Engineer: The target is a pectinesterase inhibitor domain-containing protein from Medicago truncatula, and the sequence we have may be just one domain of it. The binder is a minibinder of 86 residues.
Target sequence: MMFISHAISPTPSPSPSPSPSPSPSPSPKLYQNVCKEPGQKDFEQRCLKLIESYPQITLIEDYLTFCRSFLKIVAIDKAIKSQQVVREITEKYPSSDPIRECFDDYSTVVVEVKGALAEDPELIGLAVKYAGDAVDMCERSLANEKIVNISSIATLNHEMELYTDIVVIAGVRMGSLFDGIVVEGYCGNGSFEEYKLVS
Starting binder: MEEDEPPFVIRVRFGDFVFELEIPDDDPAVRNPKVRRKAVKDFVEAIAKPLEESGFPPEEIEKQLRHLEAVLLRLLRQFIKEAAKR

Here is the predicted structure of the unmutated complex.
């Protein structure tokens, strides 16, 4: 149904220059740019609120230092504490396969976020993406749980998703693609979005 | 006449090459991150050969492919989540 072969780049779209602004806002800080990632409802507000509670992180202007500091100060601690909560829930419901799978998934989250701290810069984003996938696997497994109230795990997953998304966004921006590699995406009603990281 | 949900499509351009990954909305990769990860890895591996034949250094290609994997996985998850809102 979908056809492939759009070998031709879209025409540059060009609304040219806006009118001048007489009093520009200060340039956004690095974390503010991370939090402006489009596509997630309420992500910006949640991201800003979280990071601004760590003033030392709000001052970081380098993506590598940002990723490593956020992992070290925030994400690893959250992953460990979340895994502990899930473990306690598995002890209350030892016959639930979905809950036991979530504990295994959170063990993966902990391993991946800890490992990401030591990774080469270009691999930090991928490692944390794998941690986020483990959170998503837990969410998928919980859809099969019918008897046990799982709202506390769903809350942990929602929170952990925010933390992993922050590091993935920053980590992806840290890398660059070869000049001339263009990534485009399409979902739903035929919209294309051009995605170019850096040249 | 009636239309099912359209697939998720990621397109990577490099010079005259165009590579497409198409994931139908009923594909296991839509809901299963491990299946999705495999699909993206296979797609990225297919891009490797044309890049090698274009003369890029092998160590730079390897870094590019791992970085591209992270980019594509992030984009695909965002597309899937956005579609689920509808």
């Amino acid at each position: 149904m979908m056809f492939i072969s759009h070998a031709i780049s879209p025409t540059p779209s060009p609304s040219p220059s806006p009118s001048p602004s007489p009093s520009p806002s200060p340039s956004p800080k690095l974390y503010q740019n991370v939090c402006k990632e489009p596509g997630q409802k309420d992500f910006e507000q949640r991201c800003l609120k979280l990071i601004e509670s760590y003033p030392q992180i709000t001052l970081i202007e380098d993506y590598l230092t940002f990723c490593r500091s956020f992992l070290k100060i925030v994400a690893i601690d959250k992953a460990i504490k979340s895994q502990q909560v899930v473990r306690e829930i598995t002890e209350k419901y030892p016959s639930s396969d979905p809950i036991r799978e979530c504990f295994d998934d959170y063990s993966t989250v902990v391993v991946e976020v800890k490992g990401a701290l030591a990774e080469d810069p270009e691999l930090i984003g991928l490692a944390v993406k794998y941690a986020g996938d483990a959170v998503d696997m837990c969410e998928r497994s919980l859809a099969n749980e019918k008897i046990v109230n799982i709202s506390s795990i769903a809350t942990l997953n929602h929170e952990m998703e925010l933390y992993t998304d922050i590091v993935v966004i920053a980590g992806v921006r840290m890398g660059s693609l070869f000049d001339g590699i263009v990534v485009e995406g399409y979902c739903g009603n035929g919209s294309f979005e051009e995605y170019k990281l850096v040249s | 006449m009636e239309e099912d949900e359209p697939p998720f499509v990621i397109r990577v351009r490099f010079g005259d090459f165009v590579f497409e990954l198409e994931i139908p909305d009923d594909d296991p990769a839509v809901r299963n991150p491990k299946v999705r990860r495999k699909a993206v890895k296979d797609f990225v591996e297919a891009i490797a050969k044309p890049l090698e034949e274009s003369g890029f250094p092998p160590e730079e290609i390897e870094k590019q492919l791992r970085h591209l994997e992270a980019v594509l996985l992030r984009l695909l998850r965002q597309f899937i989540k956005e579609a689920a809102k509808r």
Where on the target does the binder sit?

Analyst: It sits on a surface with three parts. One is helical, with target residues G125, L126, K129, Y130, D133, D136, M137, R140, V168 and V172. Another is a strand, V182 to C187. The third is a set of loops, including E119 to L123 and G175 to I181. The binder lays its first strand along the target's strand and packs two helices against the rest. Everything said here about structure and binding is computed: the complexes are predicted models, judged at their interface, and nothing has been measured.

Engineer: First round: R37 to F on helix 1, together with H67 to M on helix 2. Would this pair strengthen how the binder grips the target?

Analyst: No, it is predicted to weaken the grip by a wide margin, so the starting design remains the best design so far. Before the swaps, R37 packs on the target's Y130 and forms a salt bridge with its D133, while H67 packs on V172, G175, S176 and L177. With both changed, the model no longer places the binder with confidence, so no new contacts can be read. Losing the positive charge opposite D133 may contribute, but the pair can't be separated.

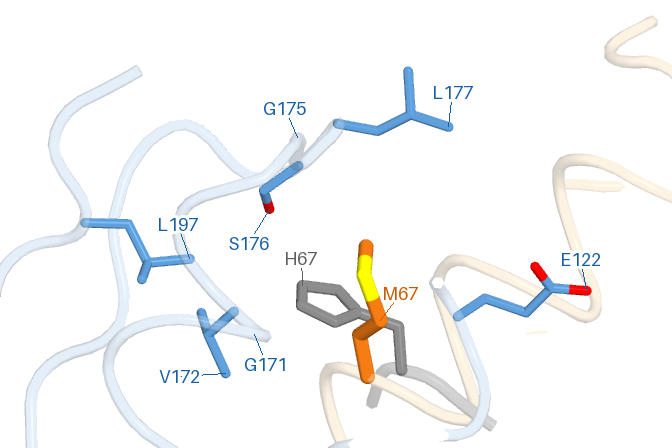
Close-up of H67M near target residues E122, G171, V172, G175, S176, L177 and L197, with the old side chain in gray, the new one in orange and the target in blue. Here and below, any dashes link polar atoms that lie close in one sampled model; the text counts only contacts that most of the models share.

Engineer: Next, F8 to L on strand 1 with F56 to M in the loop between the helices. Were the binder to carry both, how would it fare against the best design so far?

Analyst: Likely on par with it, so the swaps are not kept. L8 still packs on the target's C187, as F8 does, and M56 still packs on F178. The binder's F14 also picks up contact with F178. The likely reason is that one greasy side chain replaces another at both places.

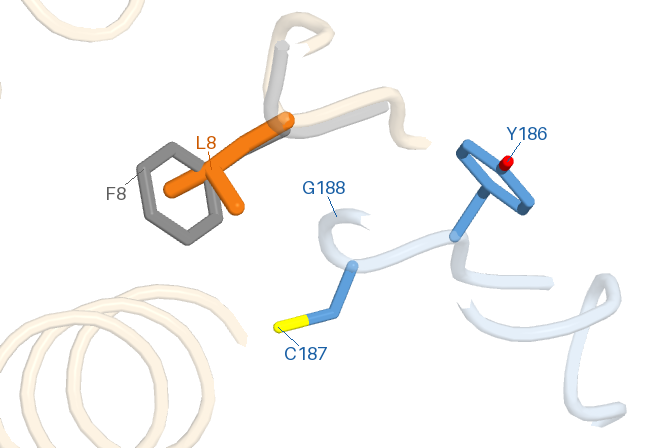
Close-up of F8L near target residues Y186, C187 and G188.

Engineer: Now R86 to Q, at the binder's tail end. Is predicted binding diminished in this variant?

Analyst: No, it is essentially undiminished, though not improved, and the best design so far stands. R86 only grazes the target's N189, and Q86 makes no lasting contact at all. A position with so little to do probably has little to lose.

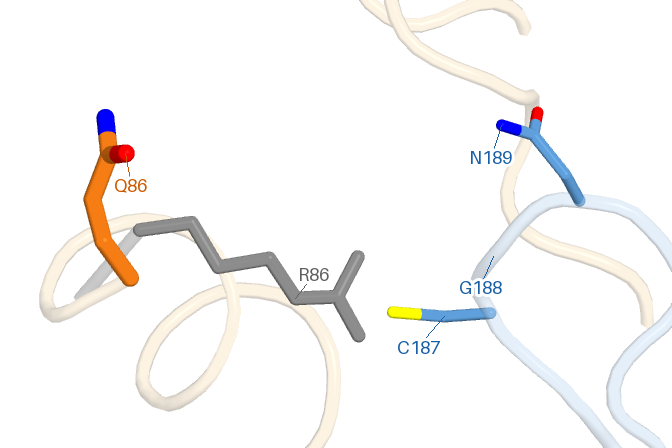
Close-up of R86Q near target residues C187, G188 and N189.

Engineer: Take N32 to K, in the loop just before helix 1. How would you characterise the binding outcome?

Analyst: Impaired binding, by the prediction, so N32 stays. N32 packs on the target's R140, whereas K32 hardly meets it. The neighbouring P33 also loses D136, and L72 loses V183. There are gains, with P57 reaching F178 and the H67 side chain hydrogen-bonding to the backbone of G175, but they don't make up for it. A likely reason is charge: lysine brings a second positive group towards R140.

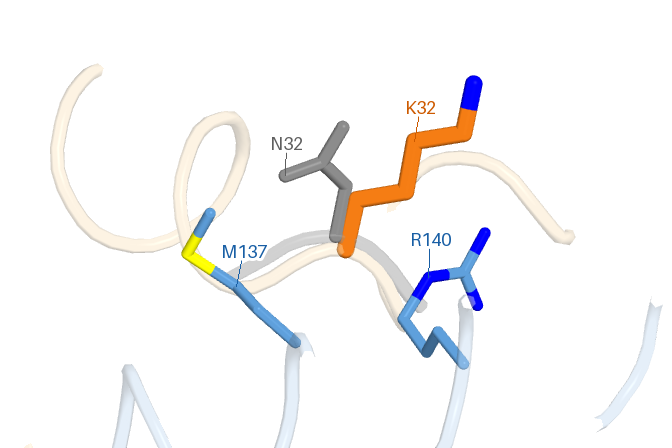
Close-up of N32K near target residues M137 and R140.

Engineer: True or false: R77 to L on helix 2 would cost the binder some of its predicted binding.

Analyst: False; predicted binding is retained, but without a gain, so R77 stays for now. R77 forms salt bridges with the target's D136, E161 and D165, yet it also sits near K129, which has the same charge. L77 gives all that up and merely brushes K129. Losing the attraction and the repulsion together may roughly cancel out.

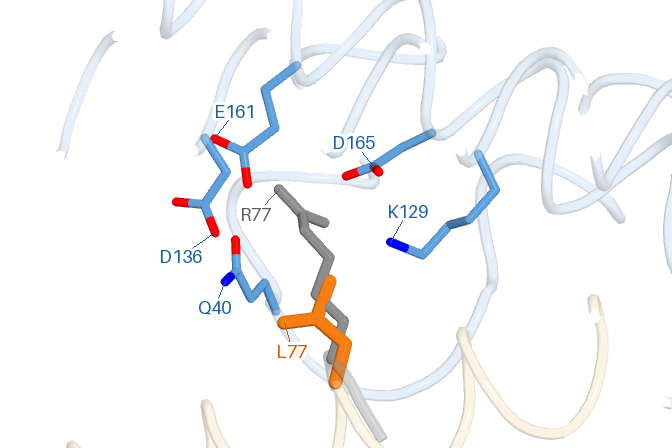
Close-up of R77L near target residues Q40, K129, D136, E161 and D165.

Engineer: Back on strand 1, I10 becomes S and R11 becomes N. Can the pair be regarded as beneficial for engaging the target?

Analyst: No, the pair is predicted to be inconsequential, and the best design so far is unchanged. I10 lightly touches V183, E184 and G185 on the target, and S10 keeps a light touch on the last two. R11 loses its salt bridge with E184 and its packing on F192, but N11 keeps the backbone-to-backbone hydrogen bond with E184. That surviving strand pairing may be what holds this stretch in place.

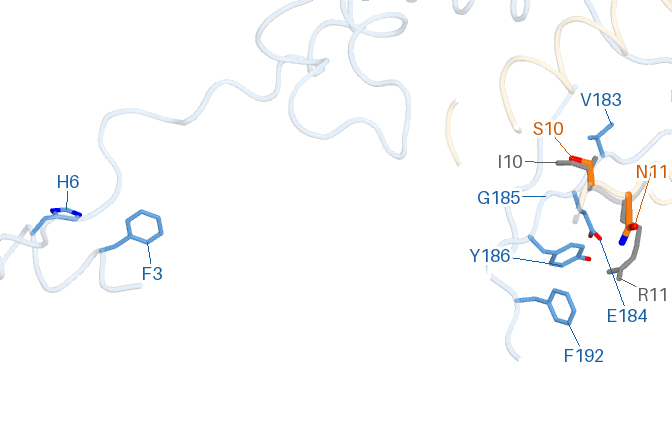
Close-up of R11N and I10S near target residues F3, H6, V183, E184, G185, Y186 and F192.

Engineer: Two residues along the same strand, R13 becomes T. Would that strengthen the grip?

Analyst: Yes, it is predicted to strengthen binding, and T13 is carried forward in the new best design so far. R13 pairs with the target's V182 through a backbone-to-backbone hydrogen bond and makes a salt bridge with E184. T13 keeps the first and loses the second. The contacts show only a loss, so they don't explain the gain.

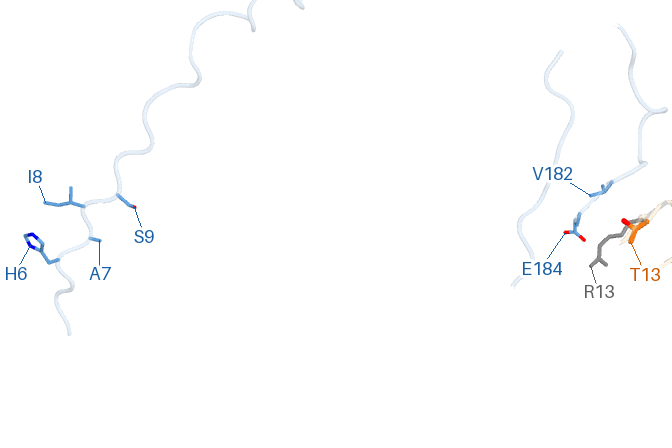
Close-up of R13T near target residues H6, A7, I8, S9, V182 and E184.

Engineer: With T13 in place, consider P33 to L at the start of helix 1. How would it fare against the best design so far?

Analyst: Likely much worse, so P33 stays. P33 packs on the target's D133, D136 and M137. L33 keeps D133 and M137 but loses D136, and the whole binder shifts in the model. N32 comes away from R140, while R11 gains a hydrogen bond to Y186 and R74 a salt bridge with D165. Leucine is bulkier and lacks proline's rigid ring, so it may not fit the same tight spot.

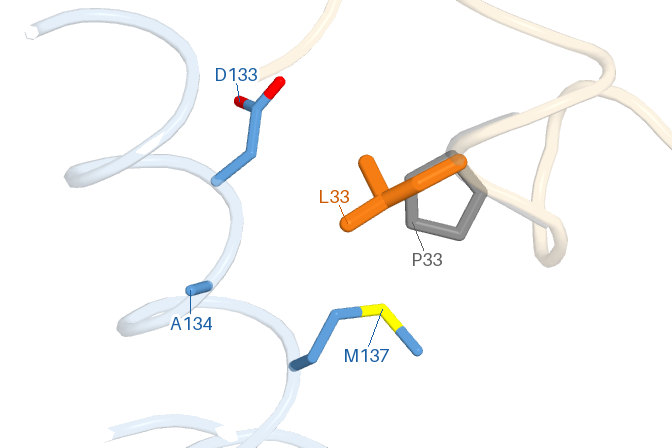
Close-up of P33L near target residues D133, A134 and M137, with the old binder laid onto the new pose.

Engineer: On helix 2, A70 becomes F and R77 becomes D. Is binding diminished in this variant?

Analyst: No; it is predicted to be enhanced, and both swaps join the best design so far. A70 packs only on the target's L126. F70 covers L126 along with G125, K129, V168, G171 and V172. D77 gives up R77's salt bridges with D136, E161 and D165 for one with K129, though it also sits near the like-charged D133. The larger greasy surface at 70 is a plausible source of the gain, but neither swap is tested alone here.

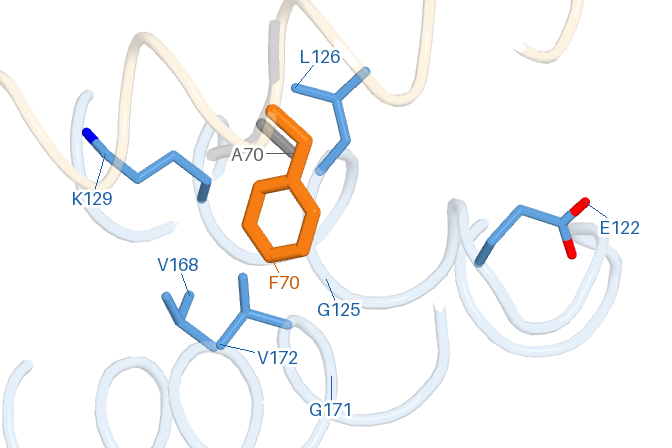
Close-up of A70F near target residues E122, G125, L126, K129, V168, G171 and V172.

Engineer: Now V9 to T, on strand 1. Characterise the outcome.

Analyst: Unchanged binding, as far as the prediction can tell, so V9 stays. Both V9 and T9 pack on the target's Y186 and share a backbone-to-backbone hydrogen bond with it. Elsewhere, K85 loses a hydrogen bond to the backbone of G39. The two side chains are close in size and shape, which fits the small effect.

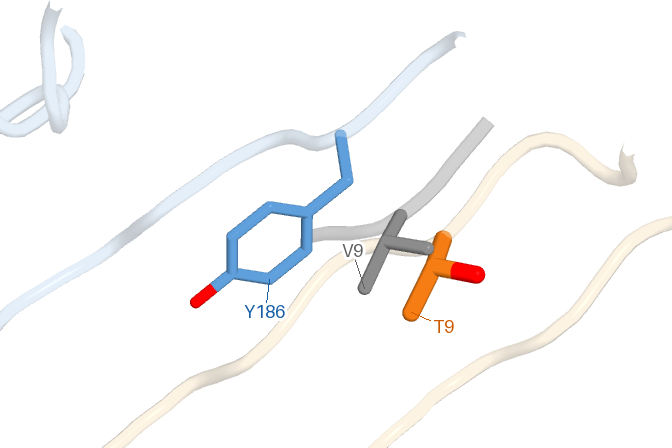
Close-up of V9T near target residue Y186.

Engineer: True or false: L68 to I, on helix 2, would cost the binder some of its binding.

Analyst: False; predicted binding is retained at about the same level, and L68 stays in the best design so far. L68 packs on the target's L177, while I68 only skims L177 and I181. H67 also lets go of L177, but F56 reaches I181 and V71 reaches V183. These small gains may offset the losses.

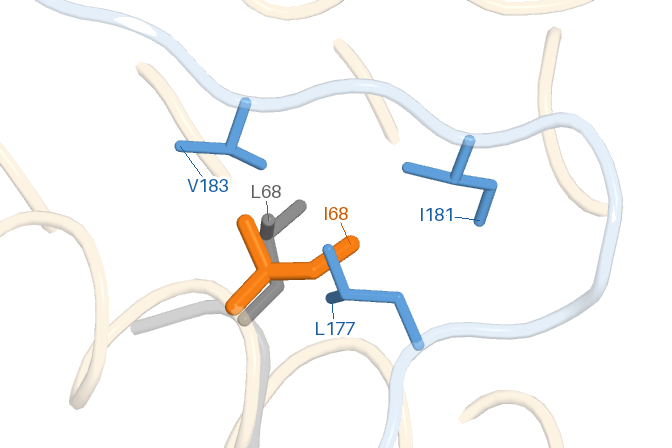
Close-up of L68I near target residues L177, I181 and V183.

Engineer: Suppose L68 to I comes with L75 to Q, further along helix 2. Can that be regarded as beneficial?

Analyst: No, the combination is predicted to be inconsequential, and neither swap is kept. I68 behaves as it does alone. L75 has only a faint contact with the target's V183, and Q75 has a similar one with V183 and G185. R31 and H67 each lose a hydrogen bond, to R140 and to the backbone of E122. Position 75 probably matters little because it hardly meets the target.

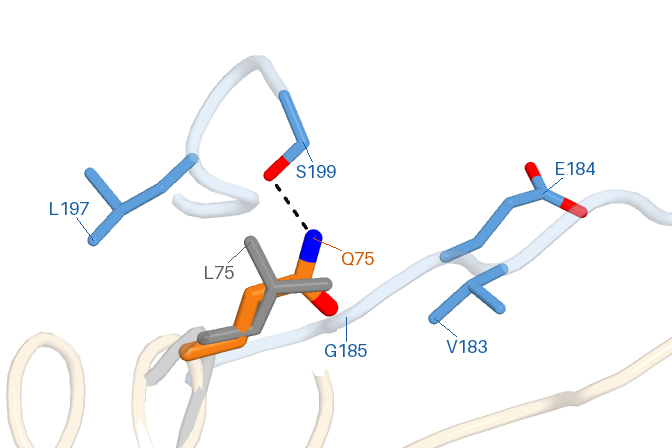
Close-up of L75Q near target residues V183, E184, G185, L197 and S199.

Engineer: Next, L73 to F and K81 to E, both on helix 2. Would they strengthen the grip?

Analyst: No, they are predicted to weaken it, so L73 and K81 stay. L73 lightly touches the target's L126, K129 and Y130, and F73 packs more firmly on K129, Y130 and D133. Yet F70 loses K129, and K63 loses L123. K81's slight contact with D165 also disappears, as expected when an acid replaces a base beside an acid. Which swap does the harm is unresolved.

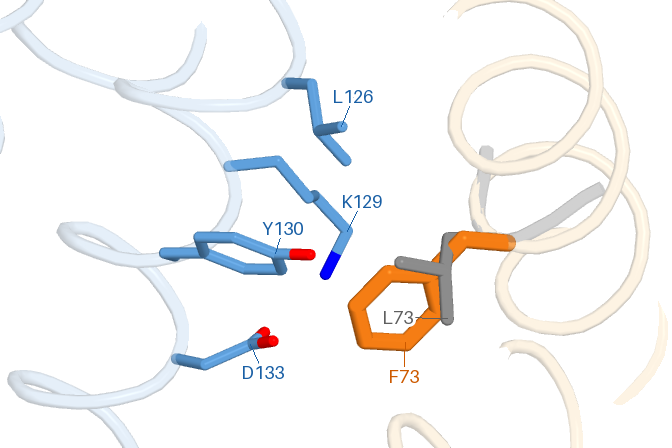
Close-up of L73F near target residues L126, K129, Y130 and D133.

Engineer: What about F14 to V on strand 1 with D77 to N on helix 2? How would that fare against the best design so far?

Analyst: Likely far worse, so F14 and D77 remain. F14 packs on the target's I181, whereas the smaller V14 scarcely reaches it or G180. N77 still packs on K129 but, having no charge, loses the salt bridge. New contacts, such as K81's salt bridge with D165, don't rescue the design. Lost bulk and lost charge could each contribute, and the pair doesn't tell them apart.

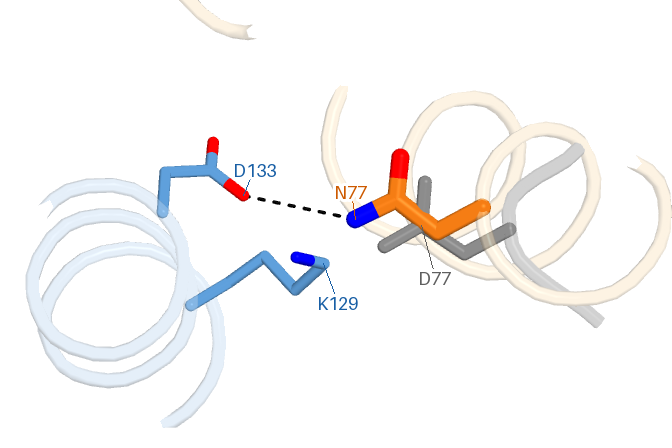
Close-up of D77N near target residues K129 and D133.

Engineer: Then F56 to W in the loop and F70 to Y on helix 2. Is binding diminished?

Analyst: Yes, it is predicted to be strongly diminished, and both phenylalanines stay. W56 still packs on the target's F178. Y70 keeps most of F70's packing, loses K129, and gains side-chain hydrogen bonds to the backbone of V168 and V172. K63 also loses D120 and L123. Tyrosine's polar hydroxyl may suit this greasy pocket poorly despite those bonds, but the larger W56 could be to blame as well.

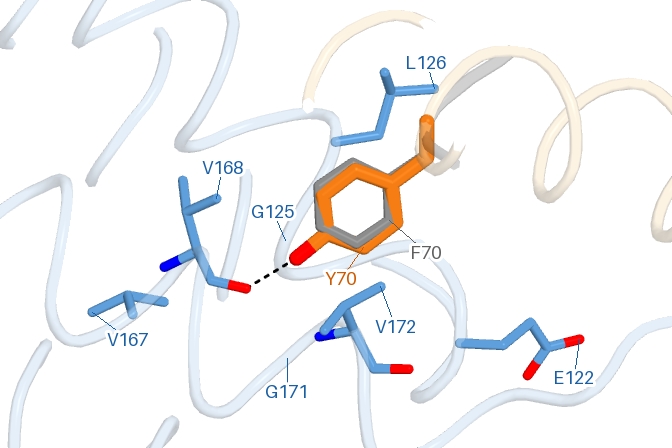
Close-up of F70Y near target residues E122, G125, L126, V167, V168, G171 and V172.

Engineer: On helix 2, H67 becomes L and R74 becomes L. Characterise the binding outcome.

Analyst: Improved binding, by the prediction, and both leucines enter the best design so far. L67 keeps H67's packing on the target's G175, S176 and L177 but loses the hydrogen bond to the backbone of E122. R74 has a salt bridge with E37 and packs on V168, I169 and V172; L74 drops the salt bridge and packs on K129, V168 and V172. Greasy side chains probably suit these largely nonpolar neighbours, though the two swaps aren't separated.

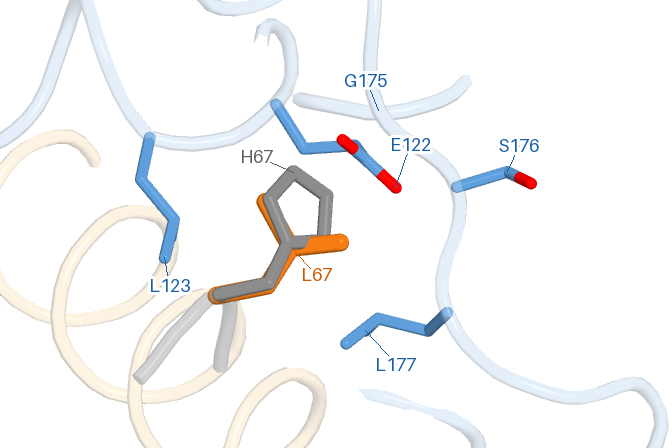
Close-up of H67L near target residues E122, L123, G175, S176 and L177.

Engineer: True or false: V9 to T together with E82 to R, near the end of helix 2, would cost the binder some of its binding.

Analyst: False; predicted binding is retained, with no real gain, so V9 and E82 stay. T9 again keeps V9's packing and backbone pairing with the target's Y186. E82 has no steady partner, while R82 forms a salt bridge with E193. That bond is probably too far out at the edge to add much.

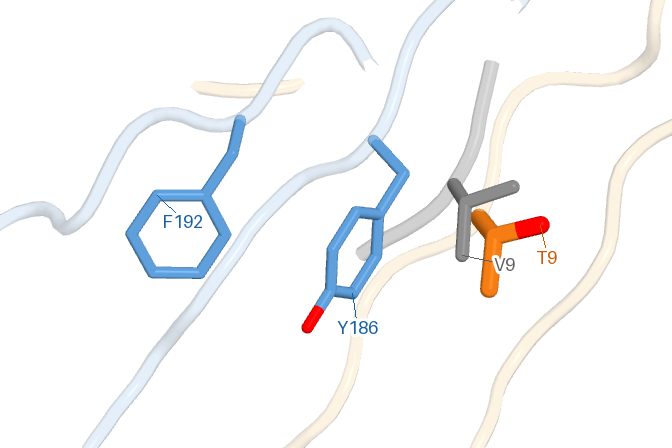
Close-up of V9T near target residues Y186 and F192.

Engineer: Which design stands at the end, and how does it compare with the start?

Analyst: The overall best carries R13T, A70F, R77D, H67L and R74L, and it is predicted to bind far better than the start. Whether it binds in reality is unknown.
Final design: MEEDEPPFVIRVTFGDFVFELEIPDDDPAVRNPKVRRKAVKDFVEAIAKPLEESGFPPEEIEKQLRLLEFVLLLLLDQFIKEAAKR

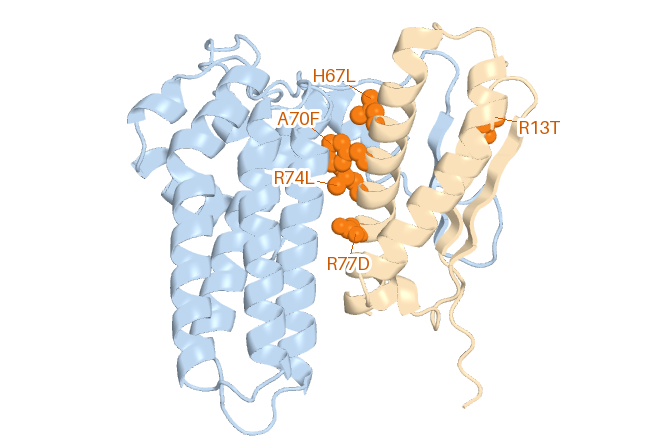
The whole final complex, with the target in pale blue, the binder in pale orange and the side chains that differ from the start as orange spheres.

Engineer: So what does this target want from a binder?

Analyst: The predictions favor a greasy core on helix 2. F70 fills the pocket around the target's L126, V168 and V172, L74 packs beside it, and L67 covers G175 to L177. F70 and the leucines arrive in paired swaps, so their separate shares are uncertain. Tyrosine at 70 is best avoided, with the caveat that it was only tried alongside W56.

On strand 1, the backbone pairing of V9, R11 and T13 with Y186, E184 and V182 matters more than the exact side chains. Position 9 accepts valine or threonine, and threonine is favored over arginine at 13. A large greasy residue at 14, against I181, looks wise, though valine there was tested only with N77.

At the start of helix 1, keep P33, and keep N32 rather than a positive charge facing R140. Charges should answer their neighbours: D77 meets K129, R37 meets D133, and K63 and R66 meet the acids E119, D120 and E122. The evidence for R37 and D77 comes only from paired swaps.

Positions 68, 75 and 86 look forgiving, so they offer little to gain. And more contact isn't always better: F73 touches the target more firmly than L73, yet its round, shared with K81 to E, is predicted to be worse.